# Editing a minibinder against ribosomal protein S8

How do you cover an oily patch studded with charges? This site on ribosomal protein S8 from brown algae (Phaeophyceae) mixes leucines and aromatic rings with arginines and aspartates, so a binder must bury hydrophobic surface without stranding polar groups. All structures and binding effects here were computed, not measured.

Target: MLAKIINKLRNGYMVYHFGVSFKEVGFCTKFLDILWKENLIRGYKKTDKGILTIFLRYHDGSPICTRLVILSKPCDRLYLSLLDLSRVSDNFGTLIVSTTKGIMTSEKAISKGEGGEILAYVG

Starting binder, 63 residues: SAARRVRALERERNVLVDDLMDQMRRMPNSPRGRERFVRLVAQASSIERQFNARIAEVRRAAQ

Structure prediction before any mutation:
Amino acid sequence: MLAKIINKLRNGYMVYHFGVSFKEVGFCTKFLDILWKENLIRGYKKTDKGILTIFLRYHDGSPICTRLVILSKPCDRLYLSLLDLSRVSDNFGTLIVSTTKGIMTSEKAISKGEGGEILAYVG
Amino acid sequence: SAARRVRALERERNVLVDDLMDQMRRMPNSPRGRERFVRLVAQASSIERQFNARIAEVRRAAQ
Repeated sequence: MLAKIINKLRNGYMVYHFGVSFKEVGFCTKFLDILWKENLIRGYKKTDKGILTIFLRYHDGSPICTRLVILSKPCDRLYLSLLDLSRVSDNFGTLIVSTTKGIMTSEKAISKGEGGEILAYVG
Repeated sequence: SAARRVRALERERNVLVDDLMDQMRRMPNSPRGRERFVRLVAQASSIERQFNARIAEVRRAAQ
């Protein structure tokens, strides 16, 4: 679940751990792949015992990702059209959206011509 | 000191941005809610840019 992953990441960064590990049965690799591609984490692995380890990234001794916020609500997901996403595209971190083509950054969704449901902010 | 001034600016920035993020989280999936969400993102972006510029100035002045 996205909220669990974000909470673990935020807590791990707060105490400057090298990585965070926890037992996870259902986990979404699409979100972690986005963080890796955006250089916000160093990577992740899952052992055969279901232990997920996420390796945190730091720059000059500081967390590279300073803000991790869940924006979605389970009962009322906010959908933004392509035009709405284009209006929010600027220097303000990265919005994570869910499109018909999968979970991606708002910038990638714009490049694919897709609107999407707002899930999270990472920055 | 410069480090103390930077931390104070970072705290103030974070308080303001966190409040805007809480408002974003409460926006309904309606035309007015979507418009307010977009405006809240723009407000947060503006606040981050303003504070980050002030922080950079404080750090530069301490060199």

Each mutant was built on and compared with the template, the best design up to that point.

## V41K

The binder's Val41, in helix 2, lay against target Val88 and Phe92. With V41K in place, predicted binding rose. Lysine kept the Val88 contact, reached target Tyr121, formed a salt bridge with Asp90 and hydrogen-bonded to the Val88 and Phe92 backbones. Its long stem and charged tip probably suited this mixed surface. The edit was carried forward.

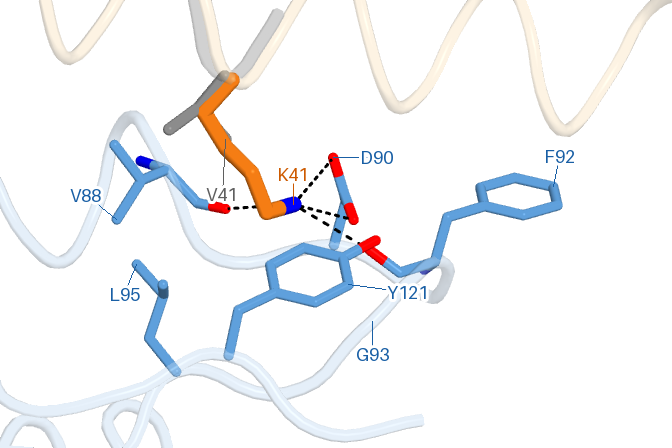
V41K (old side chain gray, new orange) with target Val88, Asp90, Phe92 and Tyr121 (blue). These views use one predicted model apiece and draw its polar contacts as dashes; the text follows the consensus of the predictions, so the two can differ.

## V17A and E48D

The binder's Val17, in helix 1, touched target Arg67, while Glu48, in helix 2, paired with that arginine and leaned on Phe92. Carrying both edits, the binder was predicted to improve on the template. The shorter side chains kept those contacts, and binder Asn29 gained a hydrogen bond to target Asp76, though binder Asp18 lost its Arg67 salt bridge. The helices may have settled more comfortably. Neither edit could be credited alone, and both were kept.

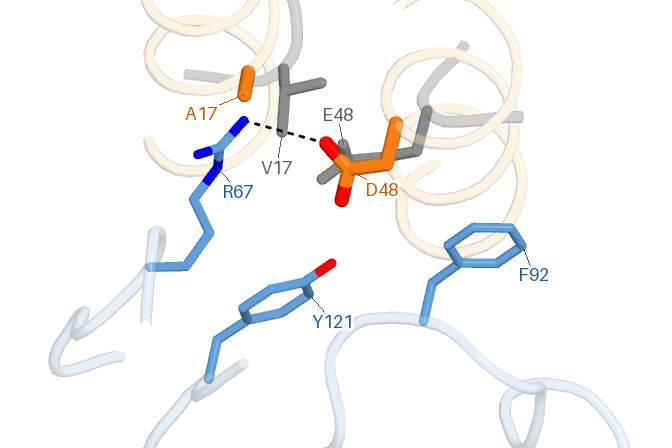
V17A and E48D with target Arg67 and Phe92.

## P28L and D48G

Pro28, in the binder's loop, only grazed target Lys73, Asp76 and Leu78; Asp48 held the salt bridge to Arg67. Following these edits, the binder was predicted to bind far more weakly. No reliable pose emerged. Glycine removed the charge and tends to loosen helices, a plausible cause, though P28L may have contributed.

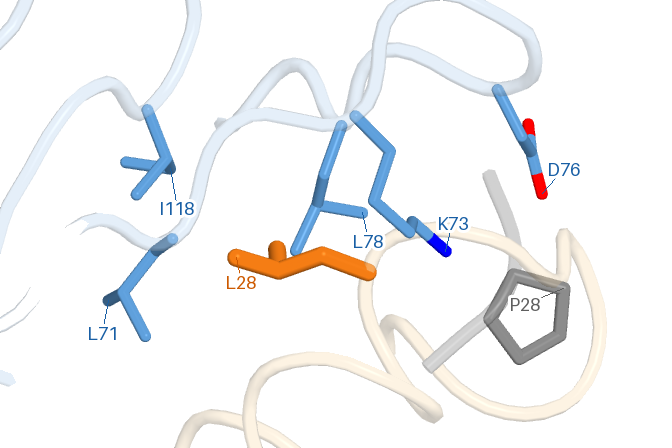
P28L laid onto the template's pose, with target Lys73, Asp76 and Leu78.

## V38D and R49M

In the binder's helix 2, Val38 rested on target Arg87 and Val88, and Arg49 on Phe92. Modelled binding after these edits deteriorated sharply. The complex had no dependable geometry to inspect. Burying a carboxylate against Val88 could have been costly, even with Arg87 nearby.

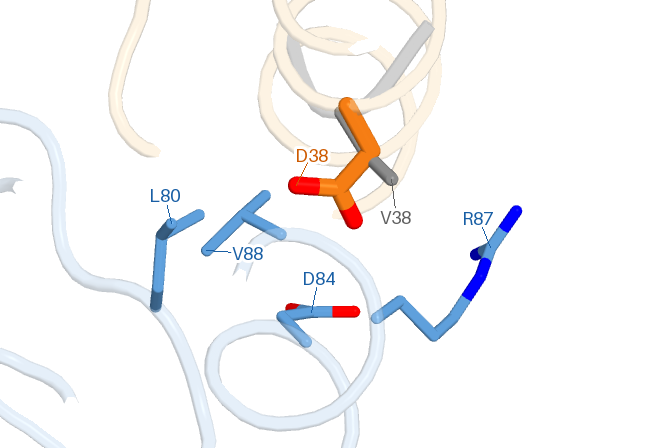
V38D laid onto the template's pose, with target Arg87 and Val88.

## R25K and N29V

The binder's Arg25, in helix 1, touched target Leu71 and hydrogen-bonded to the Ile70 backbone; loop residue Asn29 bonded to the Arg77 and Tyr79 backbones. With these edits in place, predicted binding fell steeply. Lysine shifted to target Val69, valine lay against Asp76 and Arg77, and those hydrogen bonds vanished. Exposed backbone here probably needed polar partners of the right shape.

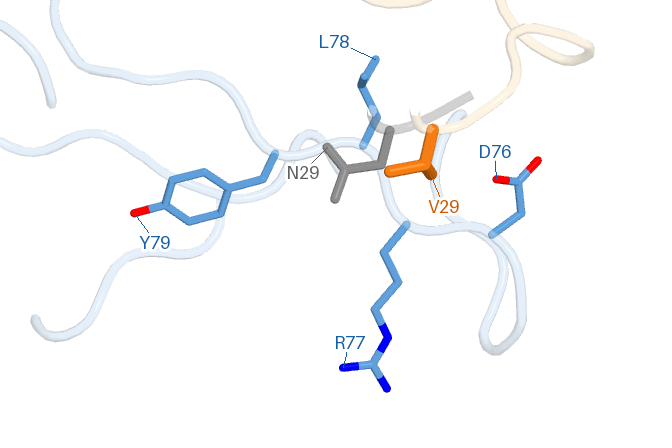
N29V with target Asp76, Arg77, Leu78 and Tyr79.

## V38R and D48E

The binder's Val38 sat against target Arg87 and Val88, and Asp48 paired with Arg67. Carrying these edits, the binder was impaired in computed binding relative to the template. Glutamate retained the salt bridge, but Arg38 brought positive charge close to target Arg87. That repulsion, the longer acid, or both may have outweighed new salt bridges elsewhere.

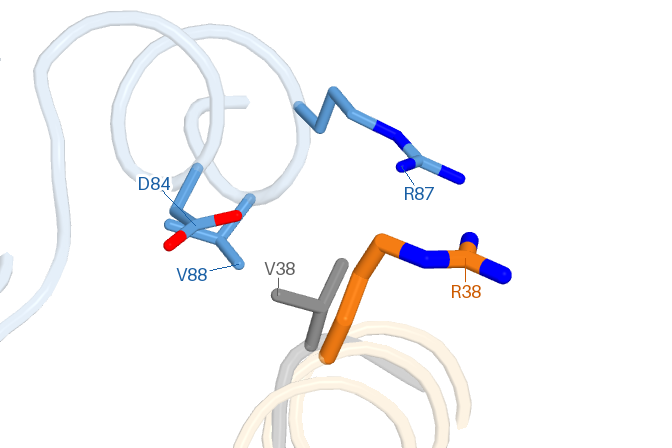
V38R with target Asp84, Arg87 and Val88.

## D48A and R49Y

The binder's Asp48 and Arg49 both touched target Phe92, with Asp48 also engaging Arg67. Following these edits, predicted binding was much weaker. Alanine and tyrosine still reached Phe92, but the salt bridge was gone, suggesting that packing could not replace it. Tyrosine's bulk may also have mattered.

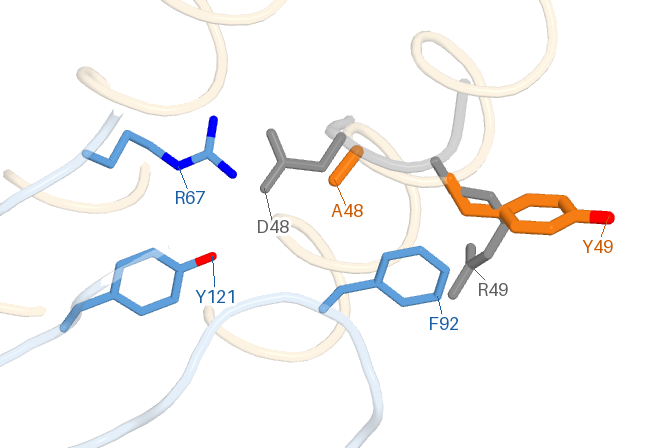
D48A and R49Y with target Arg67 and Phe92.

## P28R and F37Y

The binder's Pro28 was peripheral, whereas Phe37, in helix 2, nestled among target Leu71, Leu78, Leu80, Leu95 and Ile118. Expected binding after these edits deteriorated greatly. No trustworthy pose was found. A hydroxyl forced into that oily pocket seemed the likelier cause, but the edits were not separated.

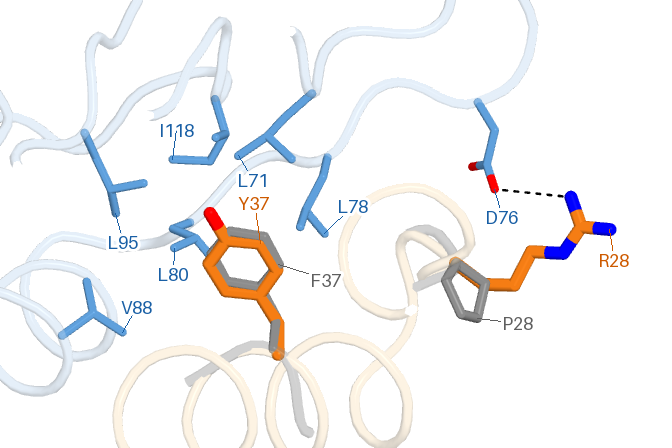
P28R and F37Y with target Leu71, Asp76, Leu78, Leu80, Leu95 and Ile118.

## N14P and D48K

The binder's Asn14, in helix 1, only brushed target Arg67, the partner of binder Asp48. With these edits in place, modelled binding fell heavily. Pro14 made a backbone hydrogen bond to Arg67, and Lys48 kept only the Phe92 contact. Charge reversal removed the salt bridge and proline likely strained the helix; either could have hurt.

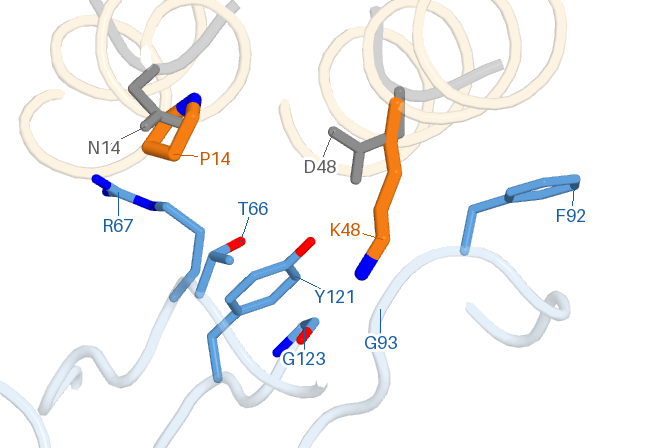
N14P and D48K with target Arg67 and Phe92.

## M27W and R49I

Met27, in the binder's loop, made a backbone hydrogen bond to target Lys73, and Arg49 lay on Phe92. Carrying these edits, the binder was predicted to be severely impaired. Isoleucine kept the Phe92 contact, but tryptophan moved onto target Arg77 and Leu78, and binder Asn29 lost contacts with Asp76 and Arg77. The large ring may have displaced the loop.

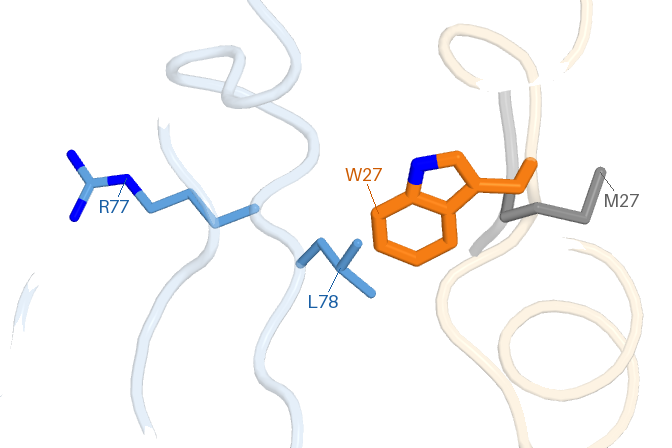
M27W with target Arg77 and Leu78.

## A44V and R49L

The binder's Ala44, in helix 2, scarcely reached target Tyr121, while Arg49 touched Phe92. Following these edits, the binder was predicted to bind more strongly. Valine now packed against Tyr121, and leucine against Phe92. Filling a gap and giving an aromatic ring a helix-friendly, nonpolar neighbor were both plausible gains, though neither was isolated. This mutant became the template.

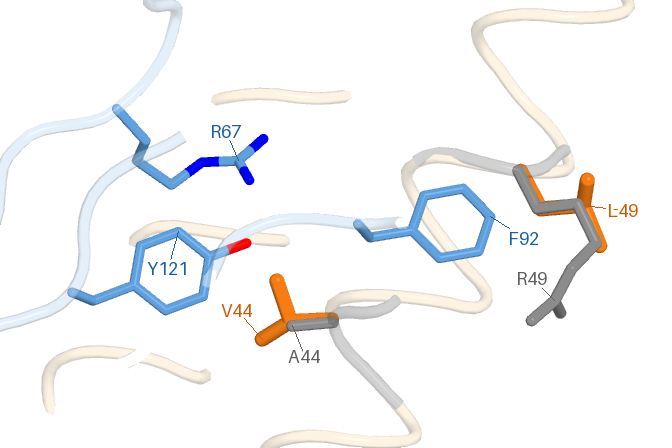
A44V and R49L with target Phe92 and Tyr121.

## R25D

The binder's Arg25 contacted target Ile70, Leu71 and Lys73. Computed binding after R25D deteriorated. Aspartate preserved the latter two contacts but lost the hydrogen bond to the Ile70 backbone, as lysine had. Arginine's long reach and flat, hydrogen-donating head probably mattered.

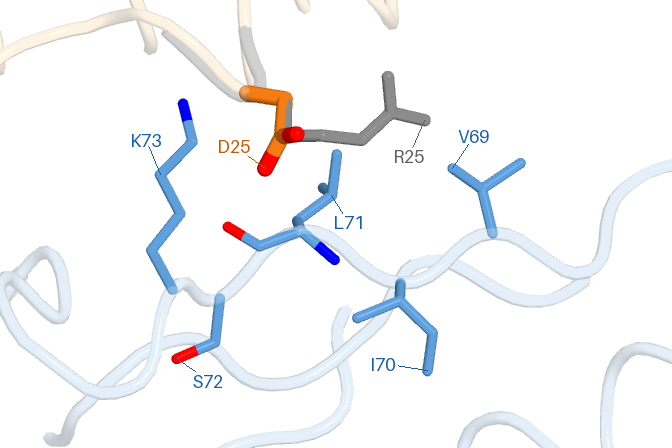
R25D with target Ile70, Leu71 and Lys73.

## P28K

The binder's Pro28 skimmed target Asp76 and Leu78. With P28K in place, predicted binding stayed about level. Lysine formed a salt bridge with Asp76, but binder Asn29 lost its hold on target Arg77, perhaps cancelling the gain. The edit was not kept.

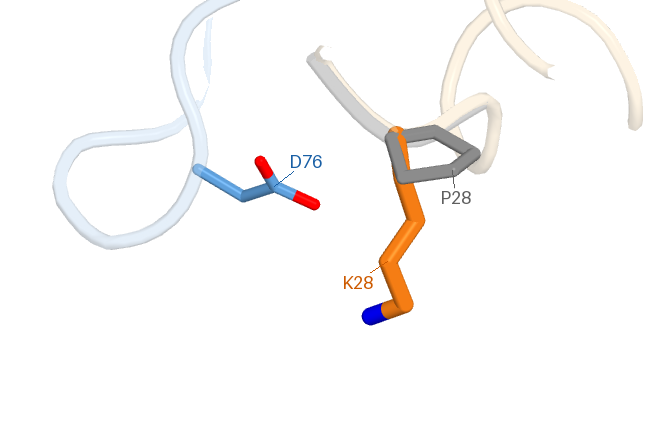
P28K with target Asp76.

## M21L

The binder's Met21, in helix 1, lay across target Arg67, Val69 and Tyr121. Carrying M21L, the binder was essentially unchanged in modelled binding. Leucine kept Val69 and Tyr121, while binder Asn14 picked up a hydrogen bond to Arg67. Either hydrophobic side chain apparently served, and methionine stayed.

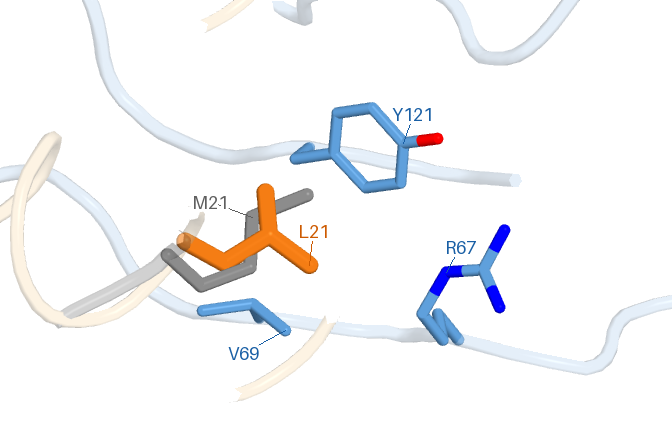
M21L with target Arg67, Val69 and Tyr121.

## P28K and R32E

The binder's Pro28 sat at the rim, and Arg32, in helix 2, had no lasting target contact. Following these edits, the binder was predicted to bind about as strongly as before. Neither new residue engaged the target firmly, and the Asp76 salt bridge did not recur, suggesting it was marginal. The template stood.

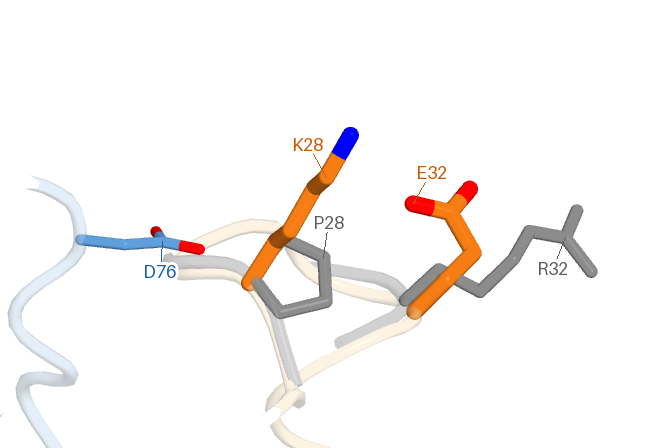
P28K and R32E with target Asp76.

## M21L and P28K

The binder's Met21 covered target Arg67, Val69 and Tyr121, and Pro28 lightly touched Asp76 and Leu78. Predicted binding after these edits remained comparable. Leucine again met Val69 and Tyr121, and lysine hardly touched the target. Two individually neutral edits added nothing together, and neither was kept.

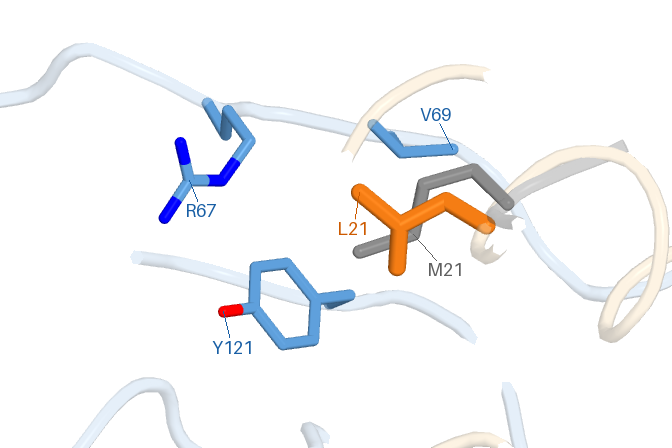
M21L with target Arg67, Val69 and Tyr121.

## The resulting design

The best design carried V17A, V41K, A44V, E48D and R49L. Its interface was modelled with confidence, and its predicted binding was far better than the starting binder's.

Final sequence: SAARRVRALERERNVLADDLMDQMRRMPNSPRGRERFVRLKAQVSSIDLQFNARIAEVRRAAQ

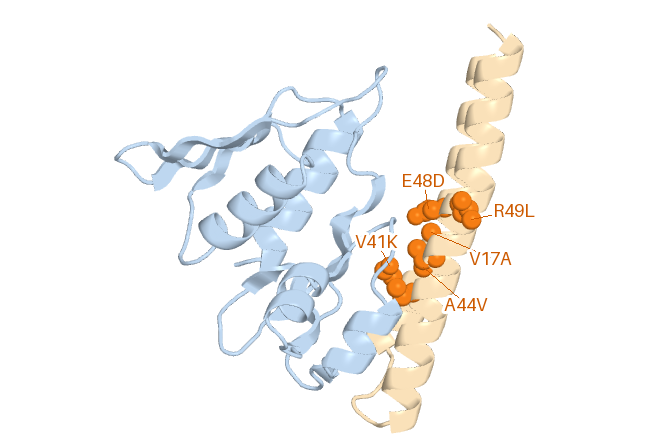
The final complex, with the target pale blue, the binder pale orange and the changed side chains as orange spheres.

## What this target wants

The predictions favored a hydrophobic core with well-placed polar anchors. Binder Phe37 filled the target's leucine-rich pocket, Val38 covered target Val88, and modest nonpolar side chains at binder positions 21, 44 and 49 covered target Tyr121 and Phe92. Around them, the models favored binder Lys41 for target Asp90, an acid at 48 for target Arg67 (aspartate, alongside Ala17), and binder Arg25 and Asn29 for the target's exposed backbone.

They argued against replacing Arg25 and, less certainly because those edits came in pairs, against losing the acid at 48, charge at 38, a hydroxyl at 37, valine at 29, bulk at 27 and proline in helix 1. Changing charge at the rim, through P28K with or without R32E, brought no predicted gain.